# Side-chain substitutions in a minibinder against RimM

Target, ribosome maturation factor RimM from *Geobacillus kaustophilus*: MKAMERWFNVGKIVNTHGIRGEVRVISRTDFPEERYKKGNKLYIFRERDTEPIEVTVKSHRVHKSFDLLSFEGYDSINDVERFKGAMLKVPESQLGELAEGEYYFHEIIGCTVVTEGGETIGAVKEILTPGANDVWVVRREDGSEALIPYIDEVVLHVDPERKTIIIRPMEGLLE

Starting minibinder, 68 residues: DDDERVEREREEVKAIVKKEFRDKDINDMEEIFLSALRYANRNGMSFEVLMKKLKATAPIYKKKLARQ

Structure prediction before any mutation:
């Protein structure tokens, strides 16, 4: 049985930028400065391709709501037009070890959030990483969102294998 | 993108943090609350909805920080 490489989304190329090979990226990573660092390898997944395209980051800068990336060897708009709509991914081997109590985004995104009393709240849509503590954005069935602090007082248990998170529903948290 | 609007929103968020938290906690709480503002602007959550959520979350953080 063949082992499958796990790939993790770190962004989406939404358009070209200018004529010198920059692309506009919507970030899907907790550490864009680290993931998009000059010299890092990223992998472009186009919908119709059977193999990803390996690229090396040449430059990264922030412009308005986008991360602007360019790649070594892709120096003009003609080189990058075909990447519009593609996903940027990294292999699991690139992610490295985590400290105790830390989880990769892929382990948390999509987990079902349940209260200690058994009520299902929704699923984790996104993780905010301001520094002091992460905040988990949970999308509820009615389309509303809850901002769940990743702190011991609120998050009681994380089970990545079962994709389940248990929280204490403190007053105000779920309104 | 209205840069003037976003700056006004940032100041309102900072004002809540200064009102609700001790001086030693302001920097951490600003980072957390401003991160949520950035999320709201990127994802189309209205500022009114965001502020309601931040005000509701503040007591949770205050309880945690008071134990330190």
């Amino acid at each position: 049985m063949k082992a499958m490489e796990r790939w993790f989304n770190v962004g989406k190329i939404v358009n070209t930028h200018g004529i010198r090979g920059e692309v506009r990226v919507i970030s899907r990573t907790d550490f864009p400065e680290e993931r998009y660092k000059k010299g890092n390898k990223l992998y472009i997944f186009r919908e119709r391709d059977t193999e990803p395209i390996e690229v090396t980051v040449k430059s990264h800068r922030v412009h308005k709501s986008f991360d602007l990336l360019s790649f070594e060897g892709y120096d003009s708009i003609n080189d990058v037009e075909r990447f519009k709509g593609a996903m940027l991914k990294v292999p699991e081997s690139q992610l490295g070890e985590l400290a105790e109590g830390e989880y990769y985004f892929h382990e948390i995104i999509g987990c079902t959030v349940v209260t200690e009393g058994g009520e299902t709240i929704g699923a984790v849509k996104e993780i905010l990483t301001p520094g002091a503590n992460d905040v988990w954005v949970v999308r509820r069935e009615d389309g509303s969102e809850a901002l769940i602090p990743y702190i011991d007082e609120v998050v009681l248990h994380v089970d990545p294998e079962r994709k389940t998170i248990i929280i204490r529903p403190m007053e105000g948290l779920l309104e | 993108d209205d840069d003037e609007r976003v700056e006004r929103e940032r100041e309102e968020v900072k004002a809540i943090v200064k009102k609700e938290f001790r001086d030693k906690d302001i920097n951490d709480m600003e980072e957390i609350f401003l991160s949520a503002l950035r999320y709201a602007n990127r994802n189309g959550m209205s500022f009114e909805v965001l502020m309601k959520k931040l005000k509701a979350t503040a007591p949770i953080y205050k309880k945690k920080l008071a134990r330190q």

The site on RimM combined hydrophobic strand residues (Leu128, Val137, Leu147), neighboring loop residues (Pro130, Pro149, Ile151, Met170, Gly172, Leu173) and charged side chains (Lys125, Glu126, Glu145, Glu153). The binder met this surface with helices 2 and 3.

All structures and binding effects here were computed, and none was tested experimentally. Each mutant carried substitutions in the binder and was compared with the incumbent, the best design up to that point.

## 1. Positions 10 and 64

Arg10→Glu + Lys64→His ranked higher than the start and became the incumbent. On helix 3, His64 lay against target Ile151 and Glu153 as lysine had, but a hydrogen bond replaced the salt bridge to Glu153. Position 10, on helix 1, had no stable target contact in either form. Either substitution could have supplied the gain.

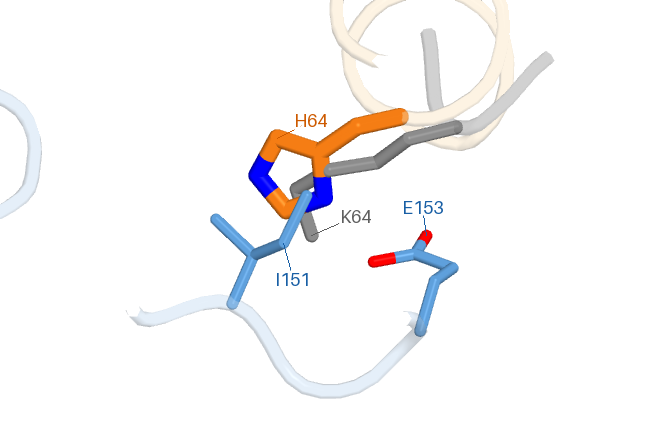
Lys64→His beside target Ile151 and Glu153, with the old side chain gray, the new one orange and target residues blue. Here and below, any dashes link polar atoms that lie close in one sampled model; the description keeps to bonds found in a majority of the models.

## 2. Positions 31 and 64

Glu31→Gln + His64→Lys left predicted affinity about level, so the incumbent stayed. Binder Gln31 still rested on target Pro130. The restored lysine touched target Ile151 and Glu153 without histidine's hydrogen bond. This tie cautioned against crediting histidine alone for the earlier gain.

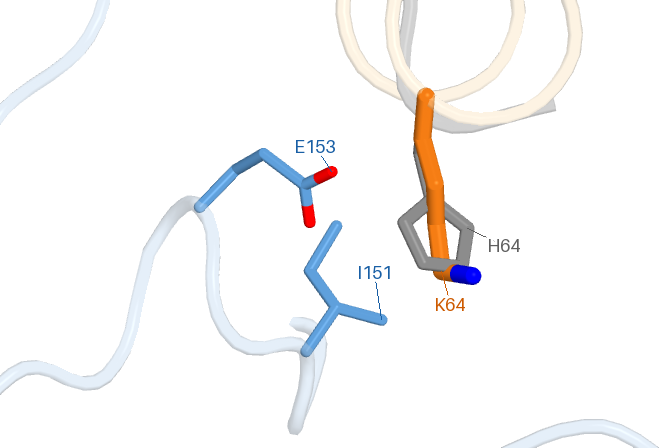
His64→Lys with target Ile151 and Glu153.

## 3. Positions 28, 57 and 67

Asp28→Glu + Thr57→Leu + Arg67→Lys was predicted to strengthen binding slightly and was carried forward. Binder Thr57, on helix 3, had only grazed target Leu147 and Gly172, whereas leucine settled against Leu147 and Pro149. The other substitutions preserved contact with target Ala132 and a salt bridge to Glu153. Better hydrophobic packing was a plausible cause, though Leu57 was not tested alone.

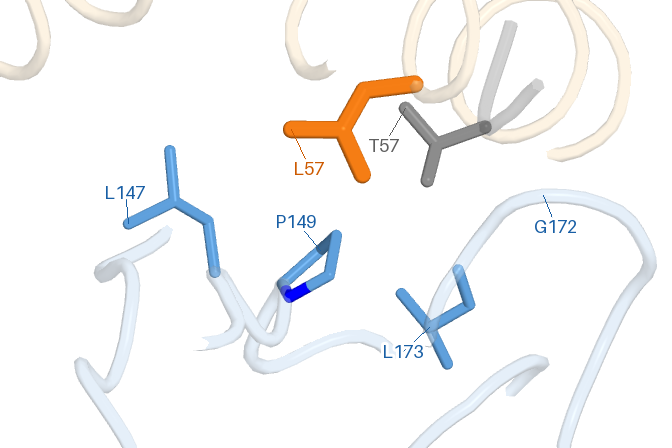
Thr57→Leu among target Leu147, Pro149, Gly172 and Leu173.

## 4. Positions 10, 35 and 64

With Glu10→Gln + Ser35→Asn + His64→Gln, predicted affinity fell sharply, and the mutant was dropped. Binder Gln64 retained contact with target Ile151 but lost Glu153. Binder Asn35 traded packing against target Pro130 for a hydrogen bond to the Thr129 backbone, while Gln10 reached the target's own Lys64. Binder Glu28 and Ile32 also left target Ala132. The new polar contacts apparently did not repay these losses.

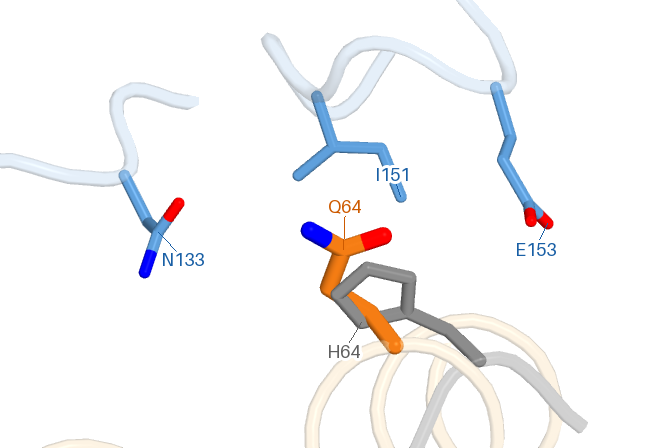
His64→Gln near target Asn133, Ile151 and Glu153.

## 5. Positions 56 and 61

Ala56→Ser + Tyr61→Glu ranked far lower and was discarded. In the incumbent, Ala56 sat against target Gly172, and Tyr61 against target Pro149. The mutant could not be placed reliably, so its contacts were unknown. Exchanging an aromatic ring for a carboxylate near an acidic surface may have been costly, as may the added hydroxyl at position 56.

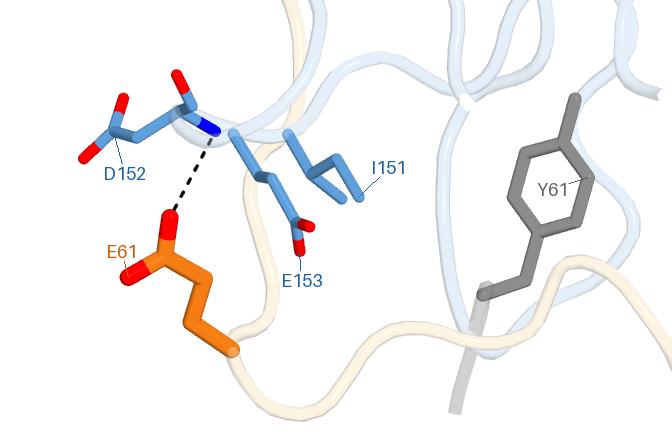
Tyr61→Glu with target Ile151, Asp152 and Glu153, the old binder superimposed on the new pose.

## 6. Positions 37, 38 and 45

The ranking hardly moved for Leu37→Gln + Arg38→Leu + Met45→Lys, and the incumbent remained. Binder Gln37 stayed off the interface, while Leu38 met target Ser65. Lys45, in a binder loop, formed a salt bridge with target Glu145 but also approached the target's positive Arg139. That repulsion, together with lost hydrogen bonds to target Lys125, may have canceled the benefit.

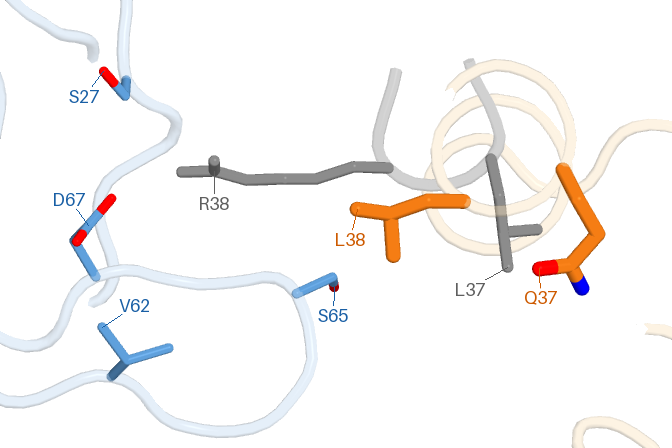
Arg38→Leu and Leu37→Gln with target Ser27, Val62, Ser65 and Asp67.

## 7. Positions 31, 38 and 53

Glu31→Val + Arg38→His + Lys53→Arg made no appreciable difference to predicted binding and was not kept. Valine maintained the contact with target Pro130, and histidine added a hydrogen bond to target Ser65. Like lysine, binder Arg53 lay along target Leu147 and bonded to the backbone of Glu145 and Glu175, suggesting that either long, basic side chain could serve.

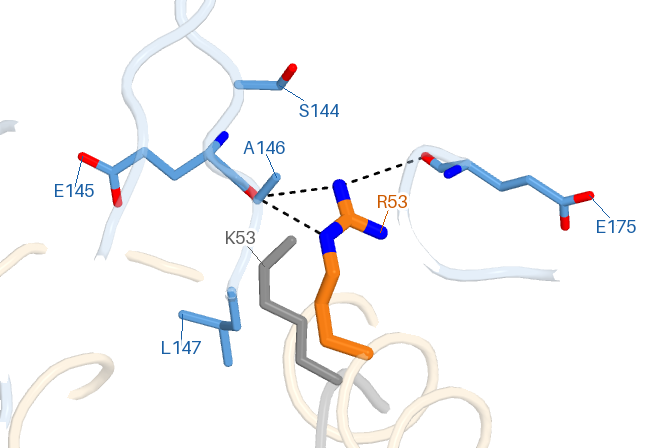
Lys53→Arg beside target Glu145, Leu147 and Glu175.

## 8. Positions 3 and 36

Asp3→Glu + Ala36→Ile ranked about even with the incumbent, which was retained. On helix 2, isoleucine turned alanine's marginal contact with target Leu147 into firmer packing, while binder Glu3 found no lasting partner. The extra hydrophobic contact brought no evident reward.

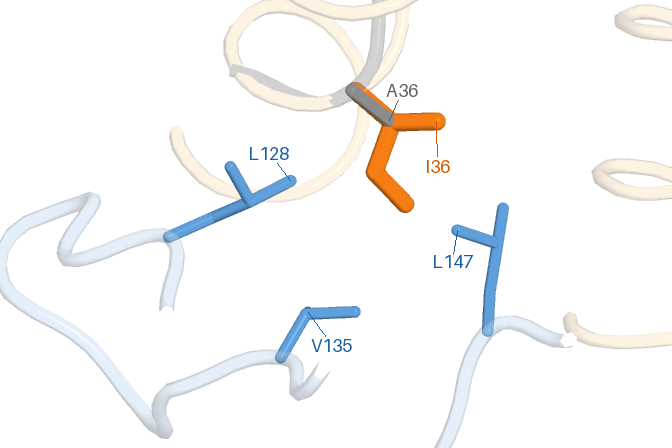
Ala36→Ile with target Leu128, Val135 and Leu147.

## 9. Positions 6, 53 and 64

Val6→Leu + Lys53→Arg + His64→Arg was predicted to weaken binding and was set aside. Binder Leu6 reached target Phe66, and Arg64 formed a salt bridge with target Glu153. However, Arg53 this time lacked the backbone bond to target Glu175, and binder Ile32 lifted away from target Pro130 and Ala132. Those losses may have outweighed the new charge pair.

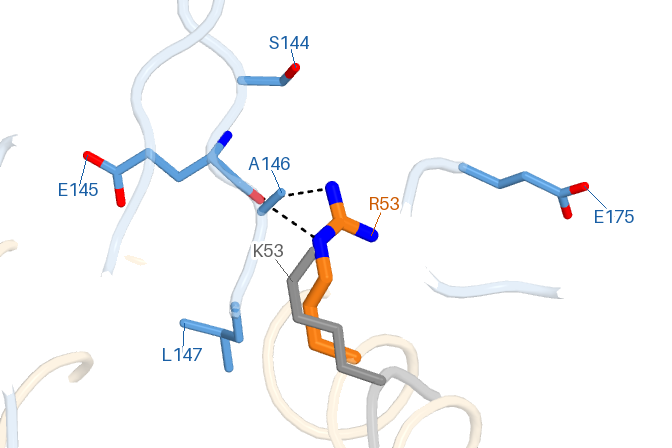
Lys53→Arg with target Ser144 through Leu147, and Glu175.

## 10. Positions 10, 35 and 56

Predicted affinity fell steeply for Glu10→Leu + Ser35→Leu + Ala56→Thr, leaving the incumbent in place. Binder Leu10 had no regular target partner, Leu35 spread across target Leu128, Thr129 and Pro130, and Thr56 still met target Gly172. Contacts with target Ala132 and the Glu175 backbone disappeared. Glycine allows a close approach, so a residue larger than alanine might have displaced the binder, although the other substitutions could also have contributed.

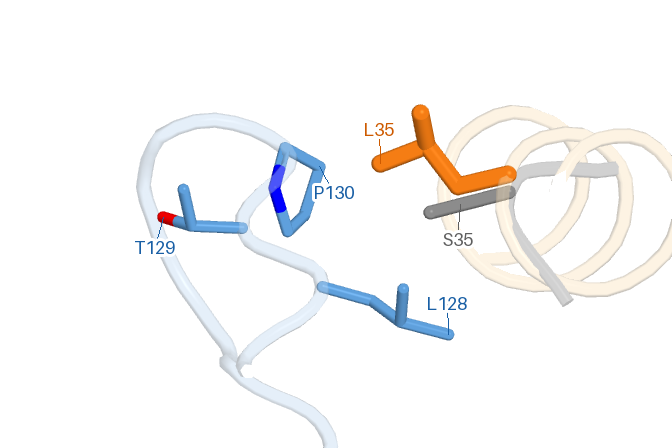
Ser35→Leu alongside target Leu128, Thr129 and Pro130.

## 11. Positions 6, 38 and 42

Val6→Leu + Arg38→Pro + Arg42→Gln ranked lower and was rejected. Binder Arg42 had paired with target Glu126 and touched target Ile26; glutamine did neither. Positions 6 and 38 had no persistent target contact before or after, but proline lacks a backbone amide hydrogen and may have disturbed helix 2.

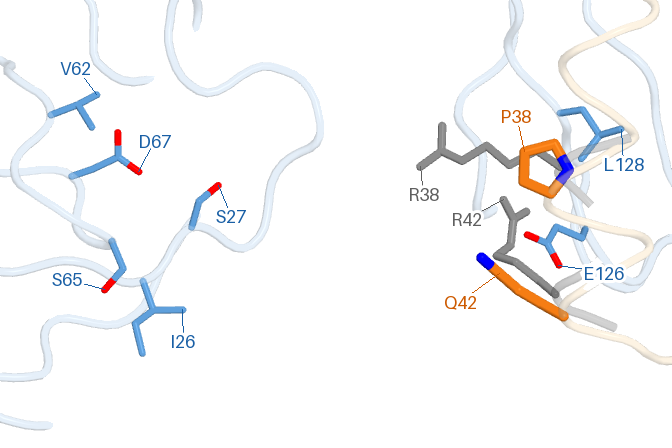
Arg42→Gln and Arg38→Pro with target Ile26, Ser65, Glu126 and Leu128.

## 12. Positions 7, 35 and 64

Glu7→Gln + Ser35→Phe + His64→Tyr left predicted binding essentially unchanged, and the incumbent stood. Binder Gln7 remained outside the interface. Tyr64 preserved packing against target Ile151 and Glu153 and hydrogen-bonded to target Asn133. Phe35 covered target Leu128, Thr129 and Pro130 much as leucine had, so bulk at position 35 seemed insufficient to explain mutant 10.

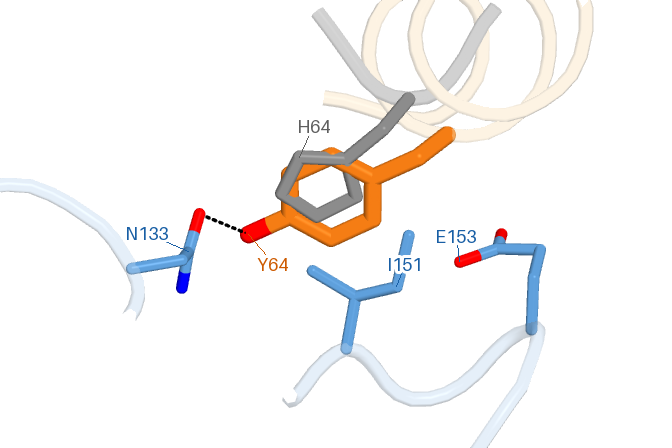
His64→Tyr near target Asn133, Ile151 and Glu153.

## 13. Positions 3, 43 and 63

Predicted affinity rose slightly with Asp3→Glu + Asn43→Ser + Lys63→Ile, which became the incumbent. Binder Ser43 gave up asparagine's hydrogen bond to target Lys125 and only brushed target Glu145. Ile63, like the lysine before it, scarcely reached target Glu153 and Met170, and binder Glu3 made no sustained contact. The contacts did not explain the gain.

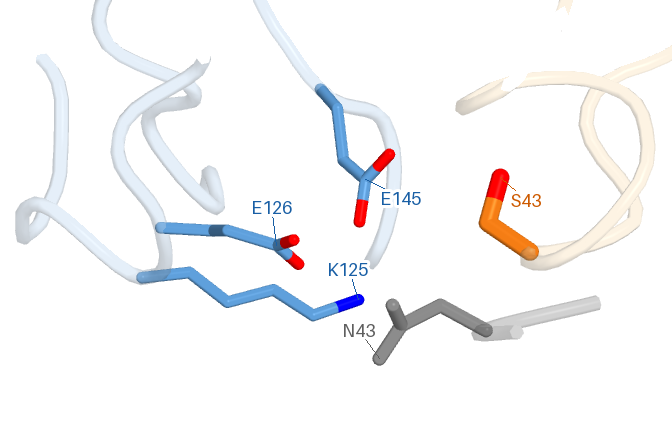
Asn43→Ser with target Lys125, Glu126 and Glu145.

## 14. Positions 36, 56 and 60

Ala36→Val + Ala56→Thr + Ile60→Val ranked lower and was not adopted. Shortening binder Ile60 preserved its contact with target Met170 but removed that with Leu173. Thr56 again faced target Gly172, and Val36 only skimmed target Leu128 and Leu147. Reduced packing at position 60, crowding at 56, or both could have been responsible.

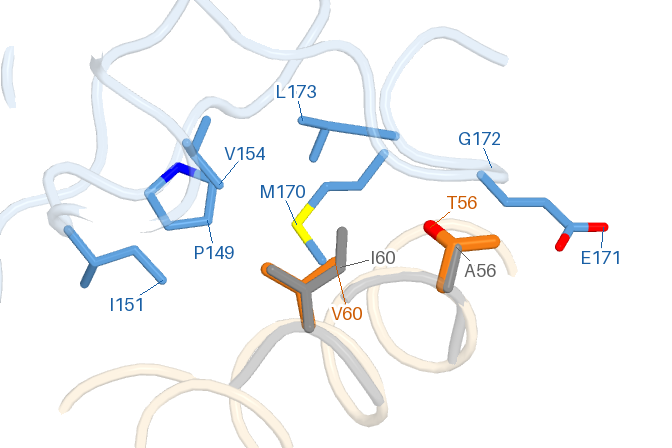
Ile60→Val and Ala56→Thr near target Pro149, Met170, Gly172 and Leu173.

## 15. Positions 31, 57 and 67

Glu31→Gln + Leu57→Phe + Lys67→Arg roughly tied with the incumbent and did not replace it. Binder Leu57 had rested on target Pro149, whereas phenylalanine also reached Val135 and Leu147. Gln31 and Arg67 kept their predecessors' contacts. Meanwhile, binder Ile32 lost target Pro130, possibly offsetting the ring's broader packing.

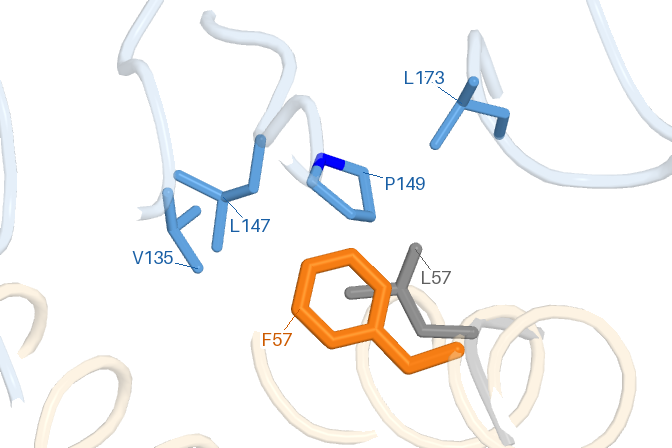
Leu57→Phe among target Val135, Leu147, Pro149 and Leu173, the old binder superimposed on the new pose.

## The best design and what RimM favored

Mutant 13 was the best overall and ranked far higher than the start, with a confidently modeled interface. It carried Asp3→Glu + Arg10→Glu + Asp28→Glu + Asn43→Ser + Thr57→Leu + Lys63→Ile + Lys64→His + Arg67→Lys.

Final sequence: DDEERVEREEEEVKAIVKKEFRDKDINEMEEIFLSALRYANRSGMSFEVLMKKLKALAPIYKIHLAKQ

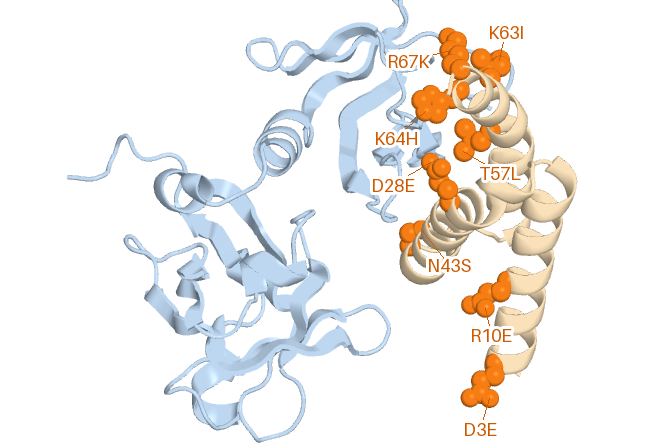
The final complex, with the target pale blue, the binder pale orange and side chains that differ from the start as orange spheres.

Because substitutions came in groups, preferences at single positions remained inferences. On binder helix 3, the predictions favored a largely nonpolar face: small Ala56 against target Gly172, leucine or phenylalanine at 57 and Tyr61 against target Pro149, and Ile60 across target Met170 and Leu173. Long basic side chains flanked this face, with position 53 bonding to the target backbone and 67 pairing with target Glu153. At position 64, histidine, tyrosine and lysine all appeared compatible with target Ile151 and Glu153.

On helix 2, the favored design placed Glu28, Glu31, Ile32 and Ser35 against the target loop bearing Pro130 and Ala132. Binder Tyr39 combined ring packing over target Leu128 and Val137 with hydrogen bonds to Lys125 and Glu145, while binder Arg42 supplied a positive charge for target Glu126.

The predictions disfavored combinations that put serine or threonine at binder position 56, shortened Ile60, made position 61 acidic, placed glutamine or arginine at 64, or removed Arg42 while adding a helical proline. Both mutants that replaced binder Glu10 also ranked far lower, although that residue had no stable target contact in the incumbent. Overall, the predictions favored preserving the existing packing along both helices over adding contacts at its edges.